Binder edits against a STAS/SEC14 domain-containing protein

The target is a STAS/SEC14 domain-containing protein from a Gemmatimonadota bacterium.

Target sequence: MPVFTRYRDGVLVLTVDGDFTANELHRVAHGAFQDDATPQVVPVLLDMSGAAGLSAKSSEELKAMGSTFGAHRERIAGLAVVASSAVHDLFAEEGHFGGEAGMDLMACTAHADAREWLSTQA

Starting minibinder: MRRDFSAFFEAIYYLAAFILGFFGIDPEEDPELREAWERLLRALEEDRPEEEVEELFRELLRLISRLRRERR

All structures and binding outcomes here are computed predictions, not measurements.

1. The first step makes F5L, A17V and L61M. The binder's Phe5, in its opening loop, touches target Ser55, while Ala17 (helix 1) meets target Leu62 and Leu61 (helix 3) meets target Phe97. Predicted binding is weaker, so the starting design remains the baseline. Val17 adds target Lys63 and Met61 keeps its partner, but Leu5, Arg3 and Tyr13 lose contacts with target Ser55, which may be the cost.

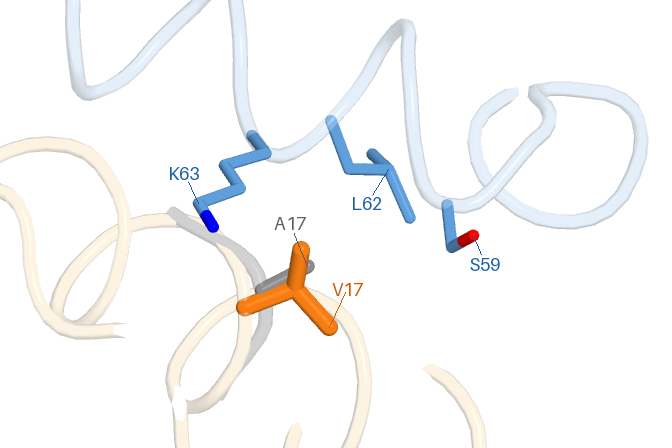
A17V beside target Ser59, Leu62 and Lys63, with the old side chain gray, the new one orange and target residues blue. These views use one predicted model apiece and draw its polar contacts as dashes; the text goes by what most predictions agree on, which may be fewer bonds.

2. M1S changes the loop, and A7M and F8L change helix 1. Met1 grazes target Ser55, Ala7 grazes target Ala86, and Phe8 rests on target Val87. Predicted binding is stronger, and all three edits enter the baseline. Met7 reaches target Ser84, while Leu8 keeps target Val87 and hydrogen-bonds through its backbone to target Ser85. Ser1 hardly engages, so a better fit of helix 1 is plausible, though no edit is isolated.

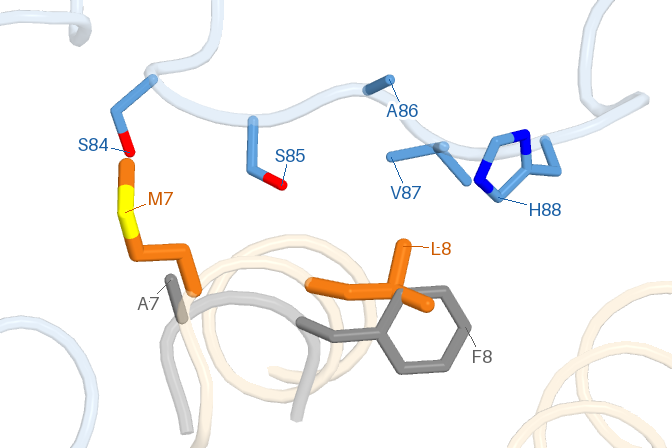
F8L and A7M along target Ser84 to His88.

3. Next come L20K in helix 1 and E54N and R68Y in helix 3. Leu20 touches target Lys63, and Glu54 has no steady partner. Arg68 forms a salt bridge with target Asp104 and bonds to the target Phe97 backbone, despite lying near positively charged target Arg73. The result is much weaker predicted binding. Tyr68 bonds to target Arg73, while Lys20 and Asn54 make only glancing contact. Losing the salt bridge and the leucine's packing probably outweighs the new bond.

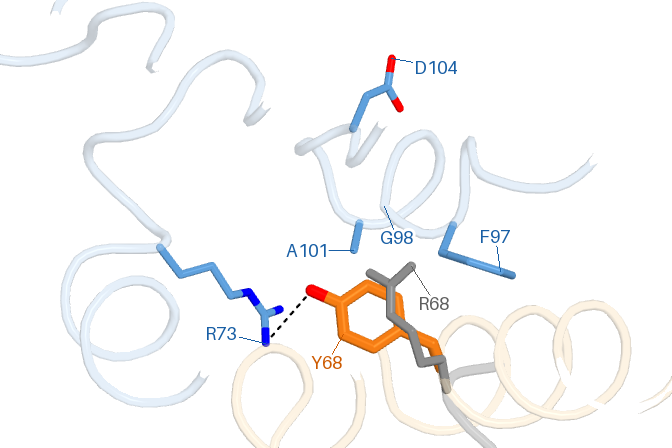
R68Y near target Arg73, Phe97 and Asp104.

4. This step combines L8Y and E10D in helix 1 with F57S in helix 3. Leu8 contacts target Ser85 and Val87, Glu10 hydrogen-bonds to target Ser55, and Phe57 lies on target Leu90. Predicted binding weakens sharply. Tyr8 and Asp10 lose their predecessors' hydrogen bonds, and Ser57 touches target Phe91 instead. Aspartate may be too short to replace glutamate here.

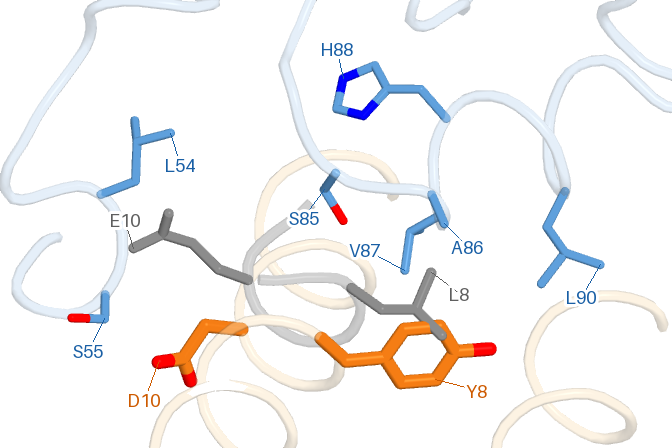
E10D and L8Y with target Leu54, Ser55, Ser85 and Val87.

5. F18I and F23K alter helix 1, and S65Y alters helix 3. Phe18 sits among target Leu46, Met65, Gly66, Phe69, Leu79 and Leu105. Phe23 touches target Phe97, which Ser65 brushes. Binding is predicted to be far weaker, and the binder shifts. Ile18 retains only target Leu46. The underfilled hydrophobic pocket likely costs more than Lys23 gains by pairing with target Asp104, or Tyr65 by meeting target Phe97 and Met103.

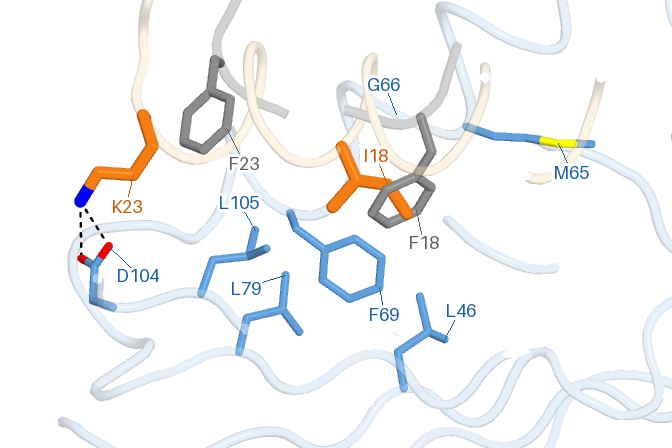
F18I and F23K with target Leu46, Phe69, Leu79 and Asp104.

6. The edits F5D, M7I and L61D replace residues touching target Ser55, Ser84 and Phe97, respectively. Predicted binding is much weaker than the baseline's. Asp5 disengages, Ile7 only skims target Ala86, and Asp61 stays against target Phe97. A carboxylate against an aromatic ring is probably unfavorable, as is the looser loop.

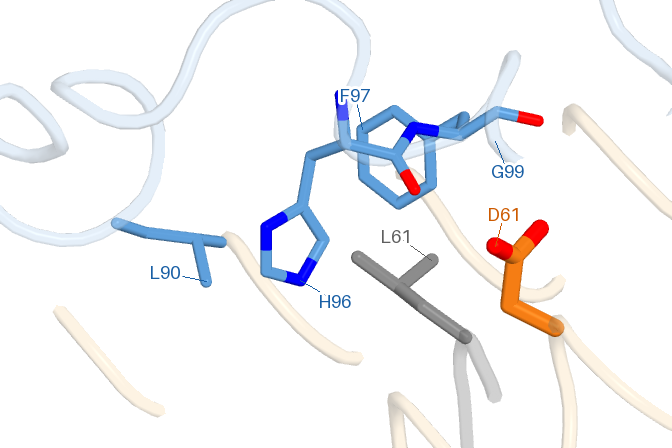
L61D near target Leu90, His96 and Phe97.

7. L20F, E54N and R68S revisit Leu20 on target Lys63, the unpartnered Glu54, and Arg68, which bonds to target Phe97 and Asp104. Far weaker predicted binding follows, with a shifted pose. Asn54 bonds to the target Leu90 backbone, but Phe20 and Ser68 scarcely reach the target. The missing salt bridge is again a likely contributor.

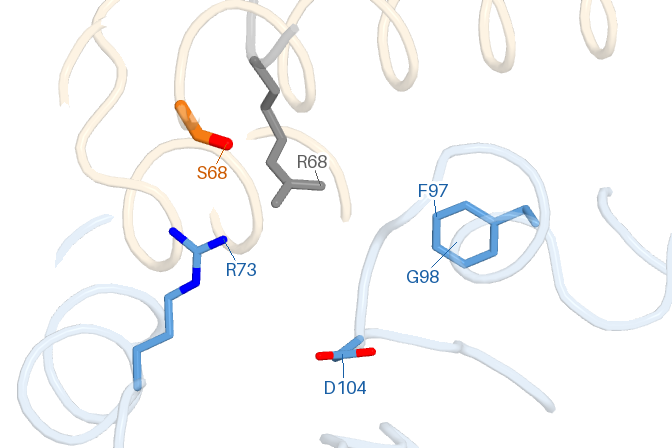
R68S near target Arg73, Phe97 and Asp104.

8. R2K, E54D and R68K each preserve charge. Arg2, in the loop, and Glu54 lack steady contacts, while Arg68 pairs with target Asp104. Predicted binding comes out weaker. Lys2 stays free, Asp54 touches target Leu90, and Lys68 bonds to the target Gly102 backbone without forming the salt bridge. Positive charge alone may not substitute for arginine's broad hydrogen-bonding group.

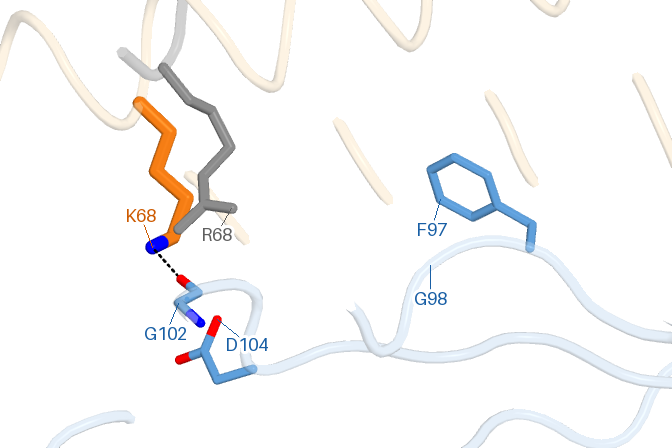
R68K with target Phe97, Gly102 and Asp104.

9. L15T and I19Q in helix 1 accompany R58Y in helix 3. Leu15 touches target Val81 and Ala107, Ile19 touches target Phe97 and Leu105, and Arg58 grazes target Glu93. The prediction is weaker binding. Tyr58 engages target Leu90 and Glu94, but Thr15 switches to target Phe91 and Gln19 keeps only target Leu105. Polar side chains probably suit this hydrophobic surface poorly.

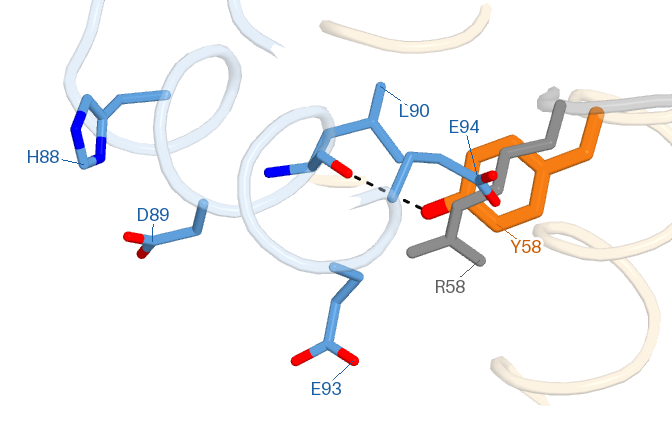
R58Y beside target Leu90, Glu93 and Glu94.

10. F5H, G21H and R68V are tried together. Phe5 touches target Ser55, Gly21 in helix 1 bonds through its backbone to target Ser67, and Arg68 pairs with target Asp104. Predicted binding is much weaker. His5 disengages, His21 meets target Lys63 and Gly66, and Val68 meets target Met103. This packing apparently cannot replace the lost hydrogen bonds and salt bridge.

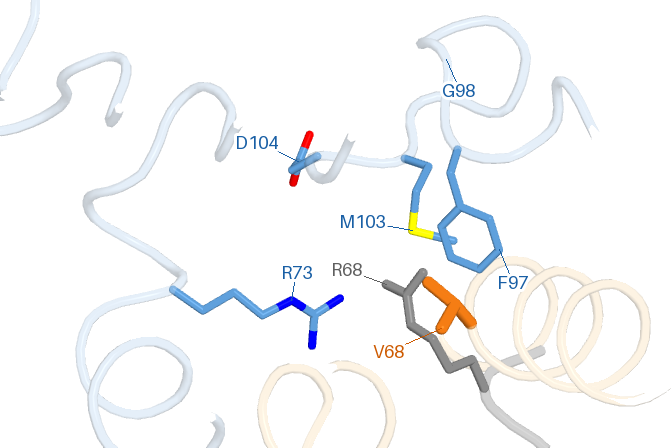
R68V near target Arg73, Met103 and Asp104.

11. Y13W and Y14F in helix 1 join L61K. Tyr13 contacts target Ser55, Lys57, Ser59 and Leu62; Tyr14 contacts target Met48, Leu54 and Leu62; Leu61 touches target Phe97. Predicted binding is about the same, and the baseline stays. Trp13 bonds to the backbones of target Leu54 and Lys57, Phe14 reaches target Met65 and Val81, and Lys61 forms a salt bridge with target Glu94. Lost packing at binder Leu15 and Ile19 may offset these gains.

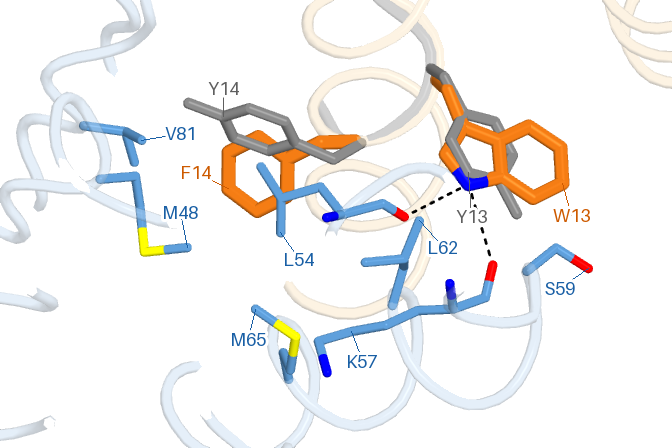
Y13W and Y14F among target Met48, Leu54, Lys57 and Met65.

12. Y14F, L15K and F22Y all lie in helix 1. Tyr14 touches target Met48, Leu54 and Leu62, and Leu15 touches target Val81 and Ala107. Phe22 nestles among target Gly66, Phe69, Gly70, Arg73, Leu79 and Leu105. This gives far weaker predicted binding. Phe14 remains well packed, but Lys15 moves to target Leu90 and Phe91, and Tyr22 trades target Leu105 for Met103. Adding a charge and a hydroxyl to largely nonpolar sites is the likely problem.

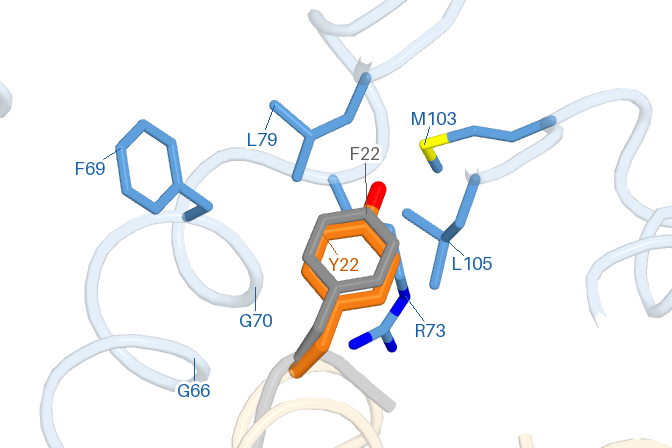
F22Y with target Phe69, Arg73, Met103 and Leu105.

13. F5H comes with the helix 3 edits R58H and I64T. Phe5 touches target Ser55, Arg58 brushes target Glu93, and Ile64 has no steady target partner. Binding is predicted to weaken. His58 skims target Leu90, while His5 and Thr64 make no lasting contact. Binder Arg3 and Glu10 lose hydrogen bonds to target Ser55, suggesting that Phe5 helps organize this edge.

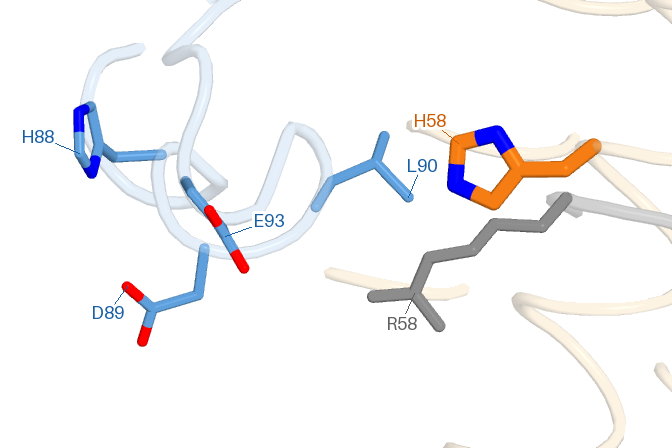
R58H near target Leu90 and Glu93.

14. This step makes R3Y, Y13T and F18Y. Arg3, in the loop, contacts target Ser55; Tyr13 bonds to the backbones of target Lys57 and Ser59; Phe18 fills the pocket around target Leu46. Predicted binding becomes much weaker as the pose shifts. Tyr3 disengages, Thr13 loses the backbone bonds, and Tyr18 exchanges target Leu79 and Leu105 for Leu25 and Met48. Threonine likely lacks the reach, and the pocket may tolerate a hydroxyl poorly.

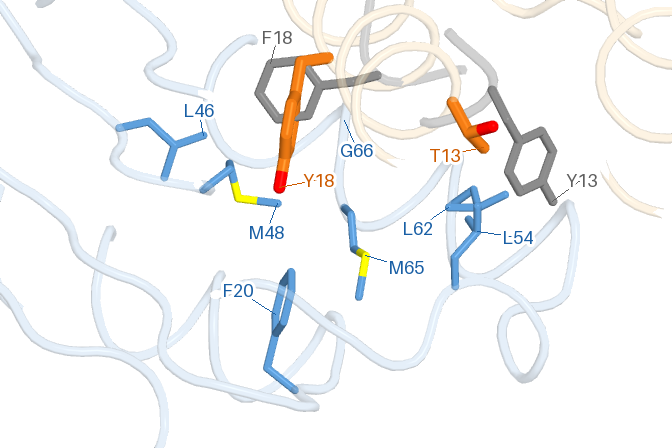
F18Y and Y13T with target Leu46, Met48, Leu54 and Leu62.

15. Y14F is now combined with E54A and L61Y. Tyr14 touches target Met48, Leu54 and Leu62, Glu54 has no steady partner, and Leu61 touches target Phe97. Predicted binding is stronger, making this the baseline. Phe14 trades target Leu62 for Met65 and Val81, and Ala54 grazes target Leu90. Tyr61 keeps target Phe97, adds target Met103 and hydrogen-bonds to target Glu100. That broader contact plausibly helps, since earlier combinations containing Y14F bring no gain, but the edits cannot be separated.

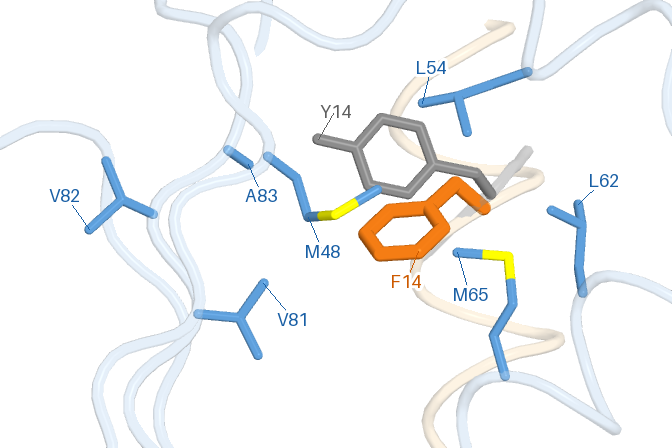
Y14F among target Met48, Leu54, Met65 and Val81.

16. R3F, G21Y and F22Y replace Arg3 on target Ser55, Gly21 bonded to target Ser67, and Phe22 in the site around target Phe69. Against the new baseline, predicted binding is far weaker. Phe3 disengages, Tyr21 touches target Lys63 and Gly66 without glycine's hydrogen bonds, and Tyr22 loses target Gly66 and Asp104. As with histidine, bulk at binder position 21 probably keeps the backbones apart.

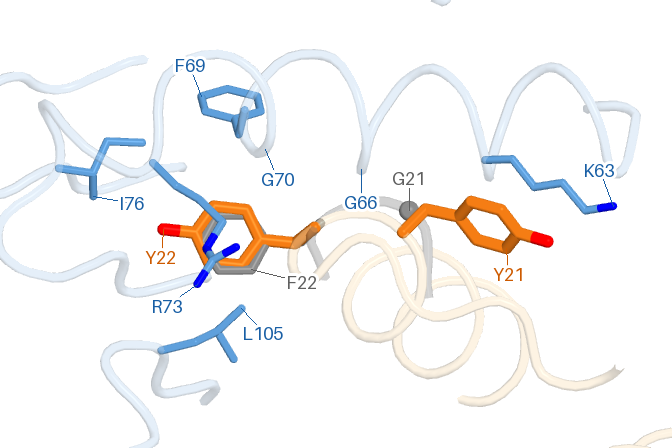
F22Y and G21Y beside target Lys63, Gly66, Phe69 and Arg73.

17. The edits are A11P, F14L and R58H. Ala11 in helix 1 touches target Val87; Phe14 contacts target Met48, Leu54, Met65 and Val81; Arg58 brushes target Leu90. Much weaker binding is predicted. Pro11 keeps its partner and His58 meets target Phe97, but Leu14 loses target Met65 and Val81 while gaining Leu62. The smaller side chain may underfill its site, and proline may strain the helix.

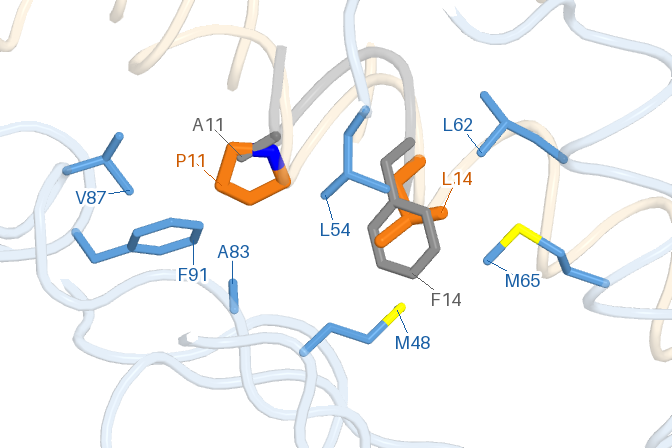
F14L and A11P with target Met48, Leu54, Met65 and Val87.

18. M7P, R34K and S65A span the three helices. Met7 now only grazes target Ser84 and Ala86, Arg34 has no steady contact, and Ser65 brushes target Glu100 and Met103. Predicted binding is essentially unchanged, and the edits are not kept. Pro7 skims target Ala86, Lys34 stays free, and Ala65 rests on target Met103. These positions seem peripheral, and proline is often tolerated near the start of a helix.

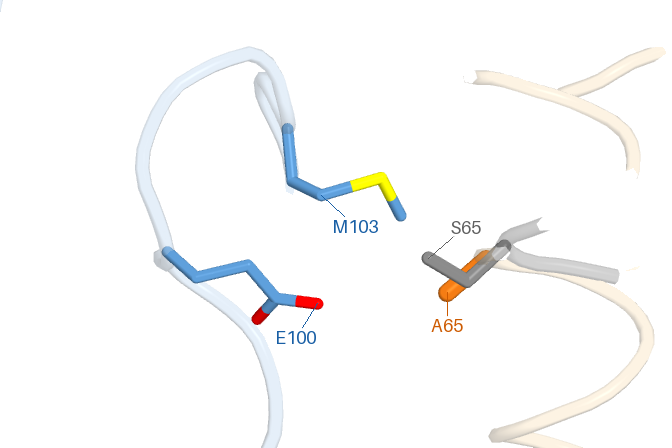
S65A beside target Glu100 and Met103.

The best design comes from step 15. It carries M1S, A7M, F8L, Y14F, E54A and L61Y, with stronger predicted binding than the start and a confidently modelled interface.

Final sequence: SRRDFSMLFEAIYFLAAFILGFFGIDPEEDPELREAWERLLRALEEDRPEEEVAELFRELYRLISRLRRERR

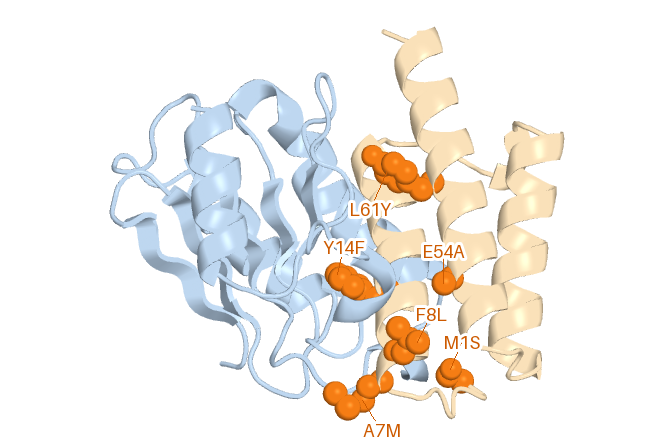
The final complex, with the target pale blue, the binder pale orange and side chains that differ from the start as orange spheres.

The predictions favor a hydrophobic face on binder helix 1, although every step changes several residues, so each preference is an inference. Phe14, Phe18 and Phe22 fill the surface lined by target Leu46, Met48, Met65, Phe69, Leu79, Val81 and Leu105. Nonpolar residues suit binder positions 15, 19, 20 and 23, and Gly21 allows backbone bonding to target Ser67.

At one edge, the predictions favor Arg3, Phe5 and Glu10 around target Ser55, with a large aromatic hydrogen-bond donor at binder position 13. On helix 3, they favor Phe57 on target Leu90 and Phe97, Tyr61 reaching target Glu100 and Met103, and Arg68 pairing with target Asp104.

In the binder, they argue against shrinking the side chains at 10, 13, 14, 18 or 57, adding hydroxyls at 18 or 22, and putting bulk at 21. Polar residues on the hydrophobic face, proline at 11, aspartate at 61 and every tested replacement of Phe5 or Arg68 also accompany weaker predicted binding.